# A nanobody against the helical surface of ZapA

ZapA is a bacterial cell division protein, and the target here came from Hyphomicrobiales. Its site was a helical surface combining hydrophobic and charged side chains.

Target sequence: MAQITVTINGKAFRMACDDGEEDRLMGLGNRFDGWIAELRDAFGEIGDLRLTVMAGIMATDQLAELERKNAELEIELKRLKEAQSQASVSKTRHETEVAEVIDRTAARLEVLSEHLSKTLKPQ

Starting nanobody: QVQLVESGGGSVQAGGSLRLSCAASGSSRTPLIMGWYRQAPGKQRELVAAIVIVRFINYADFVKGRFTISRDNAKNTVYLQMNSLKPEDTAVYYCKALIPPPNPYAPPYPYWGQGTQVTVSS

Predicted structure:
């Protein structure tokens, strides 16, 4: 169990966290504090609570948008995997067809060569 | 690299209108806050209008009712429609955008455009 201090809008908040989470949580706090500072620049002194609520709503919006994008990416990944599977099957079929043509051609050449040996070569 | 490109400035007579645009390029992330600031010669830069990604909007008292800010998140572009322009609106207008950094734990960084001149003659 570890403790950190997160400074938000000039006020310190002590929080307990799991060992190893200190840097990550400090980073999140600094990010949130930066949002509040920029909101204050853009909106003025409308009150600490209101600024914090605005930052929270902004964070919630970003989470919702990322969840939407993630769902879209999962759908696209599934489509690409299906396309890759179809391309692999088609390639294998094509390679098999080429191999069959090569084998058939070789067999016809062997037959022709044998005929030529019987008619053109002396014993 | 992020760049903010302003356009739409120019010269008009008092009572006229201009529409400023500012497009953010070089990042796929949507700006969290976009705004317009202006600076007249010999004066400090001052807020004109700001709009947050969730559509919270603020206008400076001196432009309330005459200007309208809007944004197109698909194009990462903010607009300022300026109506009923007055000679005292003459200034360089700057675009500001707060864009999330690639590192999700880093603080946000505001970017500024180069500015576009607006001149209102009497």
């Amino acid at each position: 169990m570890a403790q950190i201090t997160v400074t938000i809008n000039g006020k310190a908040f002590r929080m307990a966290c799991d060992d190893g989470e200190e840097d990550r949580l400090m980073g999140l706090g600094n990010r949130f504090d930066g949002w509040i500072a920029e909101l204050r620049d853009a909106f003025g002194e409308i009150g600490d609570l209101r600024l914090t609520v605005m930052a929270g709503i902004m964070a919630t919006d970003q989470l919702a948008e990322l969840e939407r994008k993630n769902a879209e990416l999962e759908i696209e990944l599934k489509r690409l995997k299906e396309a890759q599977s179809q391309a692999s099957v088609s390639k294998t079929r094509h390679e098999t067809e080429v191999a069959e043509v090569i084998d058939r051609t070789a067999a016809r050449l062997e037959v022709l060569s044998e005929h030529l040996s019987k008619t053109l070569k002396p014993q | 690299q992020v760049q903010l490109v302003e356009s739409g400035g120019g010269s008009v007579q008092a009572g006229g209108s201009l529409r400023l645009s500012c497009a953010a390029s070089g990042s796929s992330r949507t700006p969290l806050i976009m705004g317009w600031y202006r600076q007249a010669p010999g004066k400090q830069r001052e807020l004109v209008a700001a709009i947050v990604i969730v559509r919270f909007i603020n206008y400076a008292d001196f432009v309330k009712g005459r200007f309208t800010i809007s944004r197109d998140n698909a194009k990462n572009t903010v607009y300022l429609q300026m109506n009923s322009l007055k000679p005292e609106d003459t200034a360089v207008y700057y675009c500001k955008a707060l864009i999330p950094p690639p590192n999700p734990y880093a603080p946000p960084y505001p970017y500024w455009g180069q500015g576009t001149q607006v001149t209102v003659s009497s």

All structures and binding effects described here were predicted, and none were measured. Numbering runs sequentially along each chain, without an antibody scheme.

Initially, the nanobody's CDR1 and CDR2 loops covered target residues including W35, F43 and M58, while CDR3 reached from target R24 to D41. Each variant was built from, and compared with, the best design so far, called the incumbent.

## Contacts across the three loops

Mutating A to K at position 106 left predicted affinity about unchanged. Both CDR3 side chains only grazed target R31, so the longer lysine added no interaction. Alanine stayed.

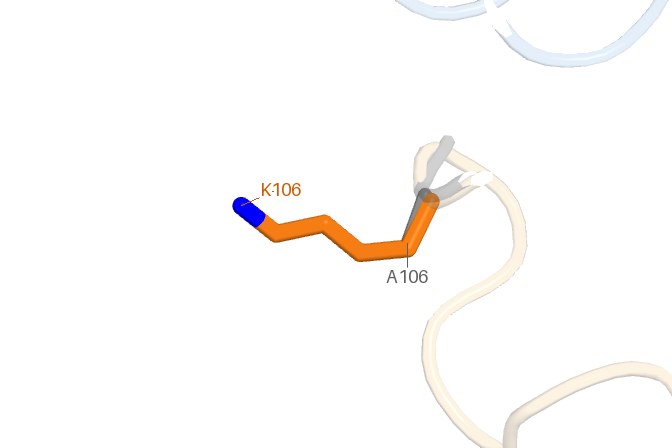
A to K at position 106, with no target residue near enough to draw; close-ups show old side chains in gray, new ones in orange and target residues in blue. Each close-up shows one of several predicted models, with close polar atoms joined by dashes; the description keeps to bonds found in a majority of the models.

I to M at position 33 was predicted to destabilize the complex. In CDR1, isoleucine lay against target E38 and L39. Methionine exchanged L39 for A42, and neighboring binder L32 lost target M58, suggesting that the branched isoleucine seated this loop better.

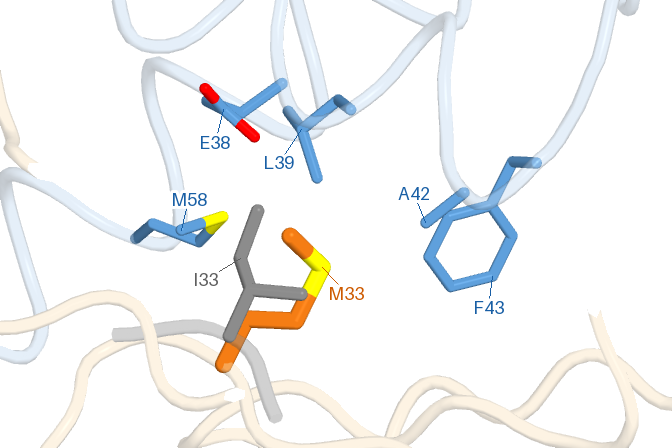
I to M at position 33, with target E38, L39, A42, F43 and M58.

The pair F to S at position 56 and K to E at position 96 was strongly disfavored by the calculation. Binder F56 had covered target F43, M54 and I57, while K96 formed salt bridges with target E38 and D41. The variant could not be placed reliably. Losing an aromatic ring or bringing an acid toward two others could each have been responsible.

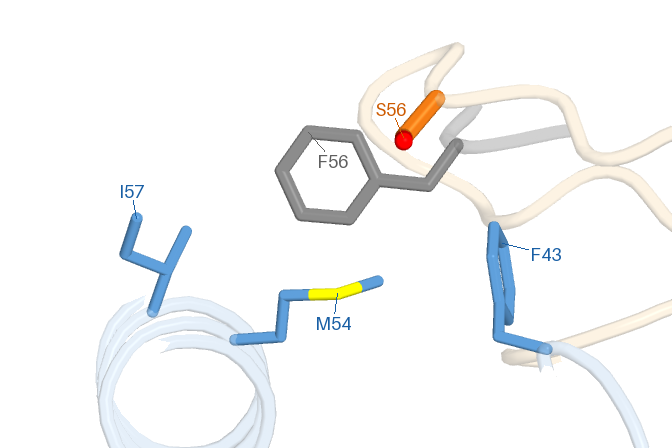
F to S at position 56, with target F43, M54 and I57.

The calculation was indifferent to I to V at position 53. Either CDR2 residue merely brushed target M58, D61 and Q62, so the extra methyl group apparently mattered little. The incumbent stood.

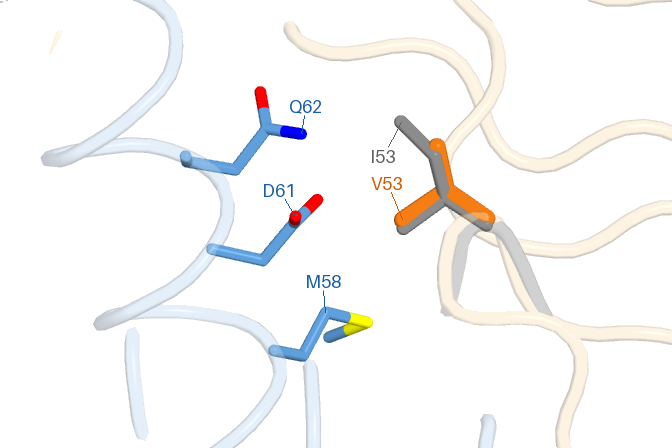
I to V at position 53, with target M58, D61 and Q62.

With P to L at position 100, predicted affinity held steady. Proline had no consistent partner, whereas leucine rested against target R31 and W35, and binder N103 gained a backbone hydrogen bond to R31. These added CDR3 contacts brought no net benefit, and proline was kept.

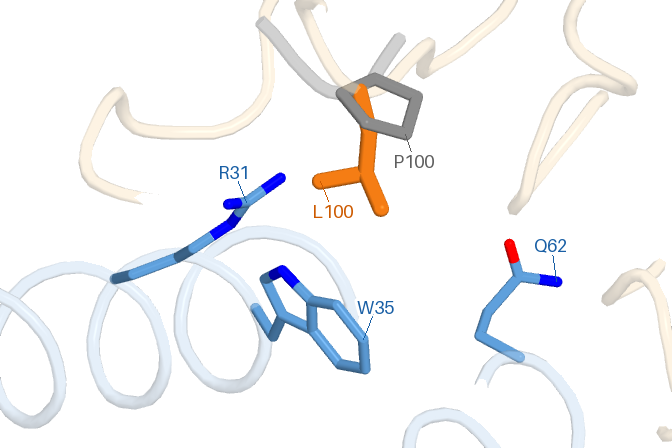
P to L at position 100, with target R31, W35 and Q62.

## In and around the hydrophobic patch

Predicted affinity decreased with V to E at position 52. Valine touched target F43 and M58, but glutamate kept only F43. Burying a charge among these nonpolar groups was probably costly.

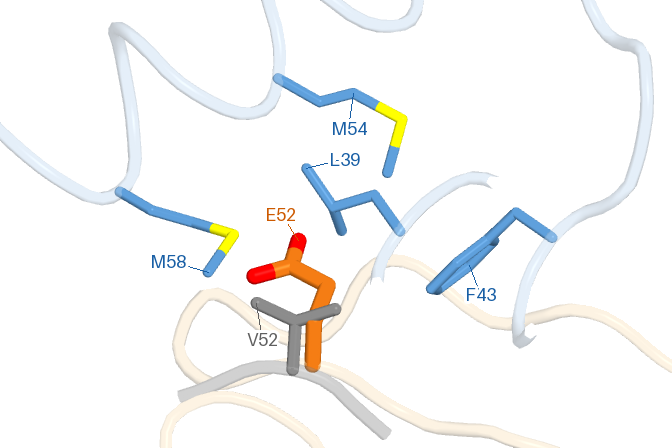
V to E at position 52, with target L39, F43, M54 and M58.

The calculation disfavored L to M at position 32. Methionine retained leucine's contacts with target W35, M58 and Q62, and binder I33 even gained M58. The contacts did not explain the result.

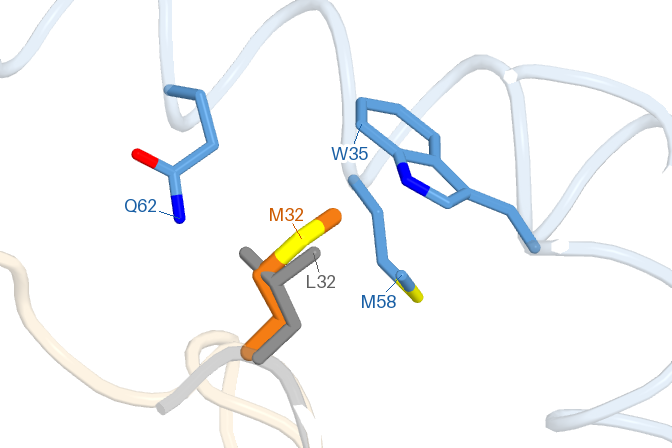
L to M at position 32, with target W35, M58 and Q62.

Together, V to Y at position 52 and P to Y at position 100 were predicted to destabilize the complex greatly. No dependable binding arrangement emerged. Tyrosine may have been too large for valine's place against target F43 and M58, although the second ring could also have interfered.

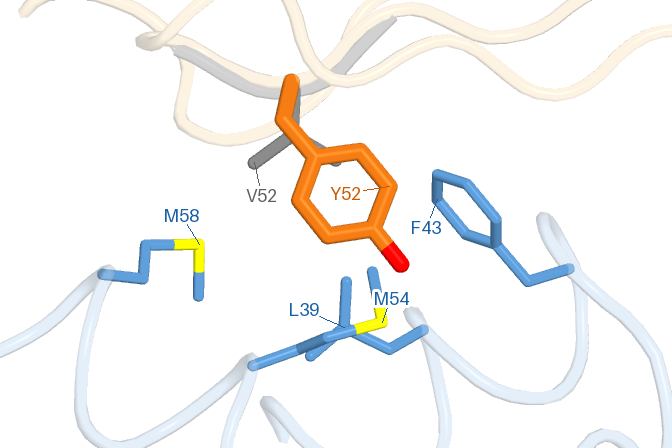
V to Y at position 52, laid onto the incumbent's pose, with target L39, F43, M54 and M58.

N to L at position 58 sharply decreased predicted affinity. Asparagine had lain against target F43 and hydrogen-bonded to the backbone of target A42. Leucine's side chain cannot form that bond, which may explain why the model found no convincing placement for this variant.

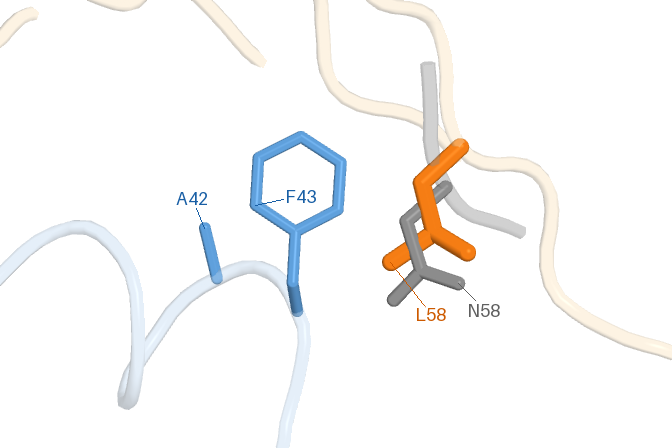
N to L at position 58, with target A42 and F43.

R to G at position 55 was favored by the calculation, and this variant became the incumbent. Neither residue held a lasting contact with ZapA. Glycine may have eased the CDR2 backbone between binder V54 and F56, but the contacts offered no direct explanation.

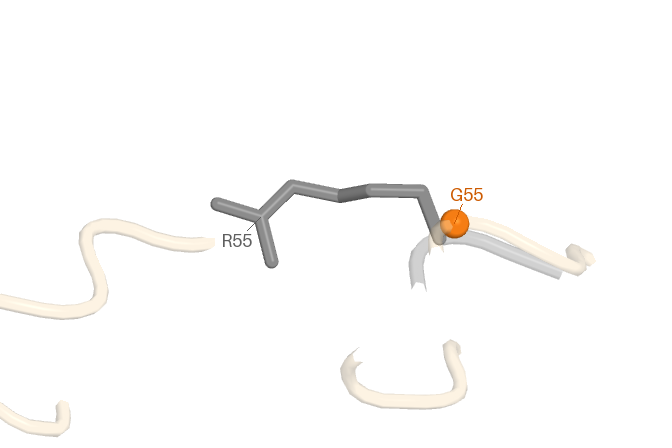
R to G at position 55, with no target residue near enough to draw.

On this background, L to I at position 32 decreased predicted affinity and was dropped. As with methionine, contacts with target W35, M58 and Q62 persisted, and binder I33 gained M58. Both results suggested that leucine's particular shape mattered beyond its hydrophobicity.

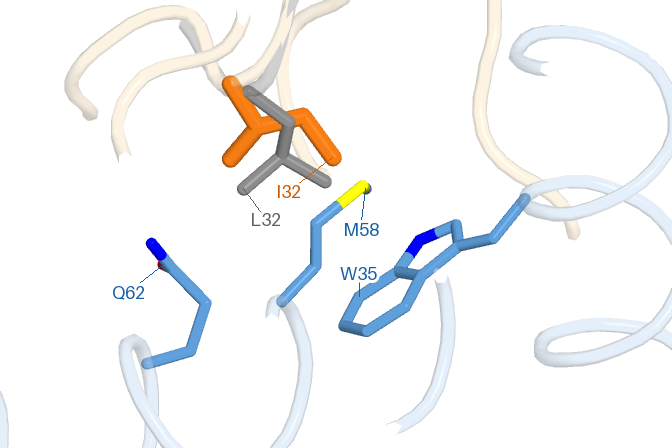
L to I at position 32, with target W35, M58 and Q62.

## CDR3 and the adjoining CDR2 surface

Combining I to L at position 53 with P to I at position 104 was predicted to destabilize the complex. Position 53 remained peripheral, grazing target Q62 but no longer D61. The backbone hydrogen bond from binder P104 to target R31 gave way to glancing contacts with G27 and R31, and binder Y105 lost target L28. Proline plausibly held the loop in shape, though neither mutation was tested alone.

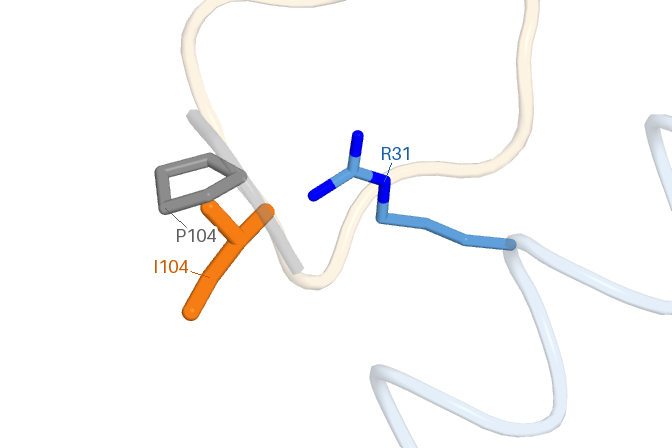
P to I at position 104, with target R31.

Predicted affinity increased with P to D at position 100, which was carried forward. The incumbent's proline only skimmed target R31. Aspartate formed a salt bridge with that arginine and both contacted and hydrogen-bonded to target W35. Since leucine had reached the same residues without benefit, charge pairing and hydrogen bonding probably made the difference.

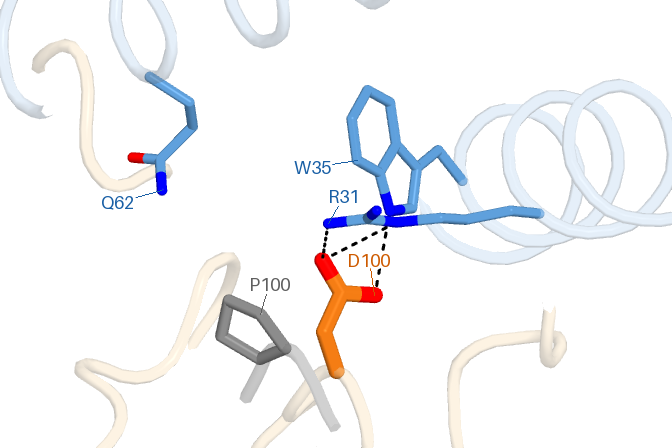
P to D at position 100, with target R31, W35 and Q62.

A variant with V to T at position 52 and P to T at position 110 was predicted to stabilize the complex and became the incumbent. Binder T52, similar in shape to valine, kept target F43 and M58, while T110 touched target E38 more lightly than proline had. Elsewhere, binder I33, K96 and D100 gained packing against target M58, E38 and R31, respectively. The interface may have settled more closely, but neither mutation could be credited separately.

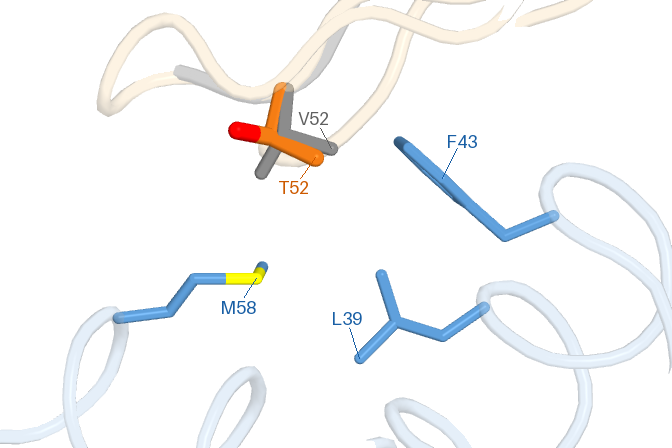
V to T at position 52, with target L39, F43 and M58.

P to G at position 108, together with T to I at position 110, made little difference to predicted affinity, and neither was retained. Glycine gave up proline's contacts with target R31, G34 and W35. Isoleucine fitted more closely against target E38, and binder L98 gained target W35, so gains may have offset losses.

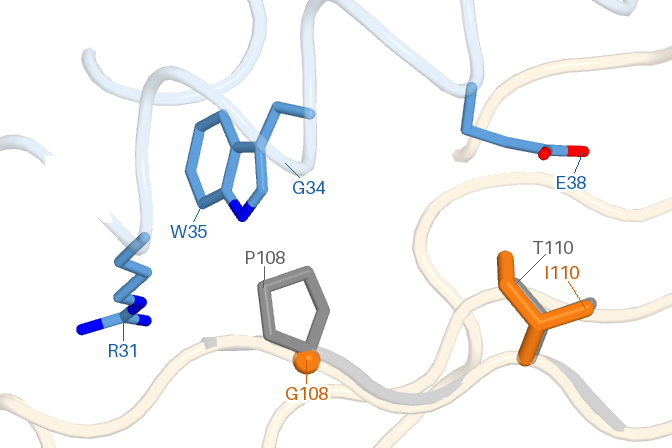
P to G at position 108 and T to I at position 110, with target R31, G34, W35 and E38.

## The interface as a whole

The best design carried R to G at position 55, P to D at position 100, V to T at position 52 and P to T at position 110. The calculation strongly favored it over the start and modelled its interface with confidence.

Final nanobody: QVQLVESGGGSVQAGGSLRLSCAASGSSRTPLIMGWYRQAPGKQRELVAAITIVGFINYADFVKGRFTISRDNAKNTVYLQMNSLKPEDTAVYYCKALIDPPNPYAPPYTYWGQGTQVTVSS

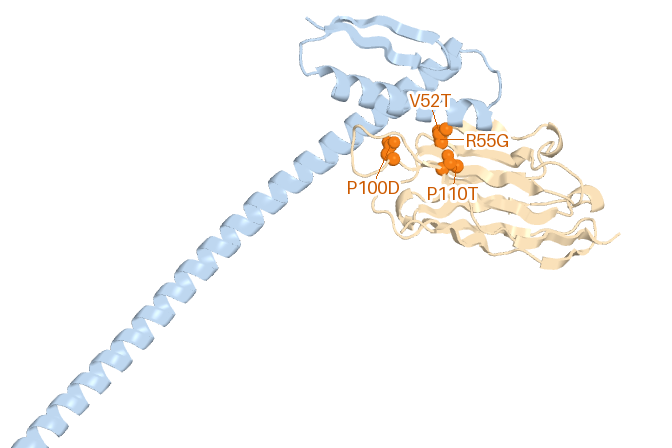
The final complex, with ZapA in pale blue, the nanobody in pale orange and side chains that differ from the start as orange spheres.

Over ZapA's hydrophobic patch, the predictions favored binder L32, I33 and probably an aromatic F56, with a small, uncharged, branched residue at position 52. Around it they favored specific polar partners: binder N58 for the backbone of target A42, binder K96 for target E38 and D41, and binder D100 for target R31 and W35. Glycine at binder position 55 and probably proline at 104 appeared to suit the loops.

The calculations argued against acidic or bulky residues at binder position 52, reshaping the hydrophobic side chains at 32 and 33, and removing established hydrogen bonds or salt bridges. Added nonpolar contact alone was not enough to increase predicted affinity.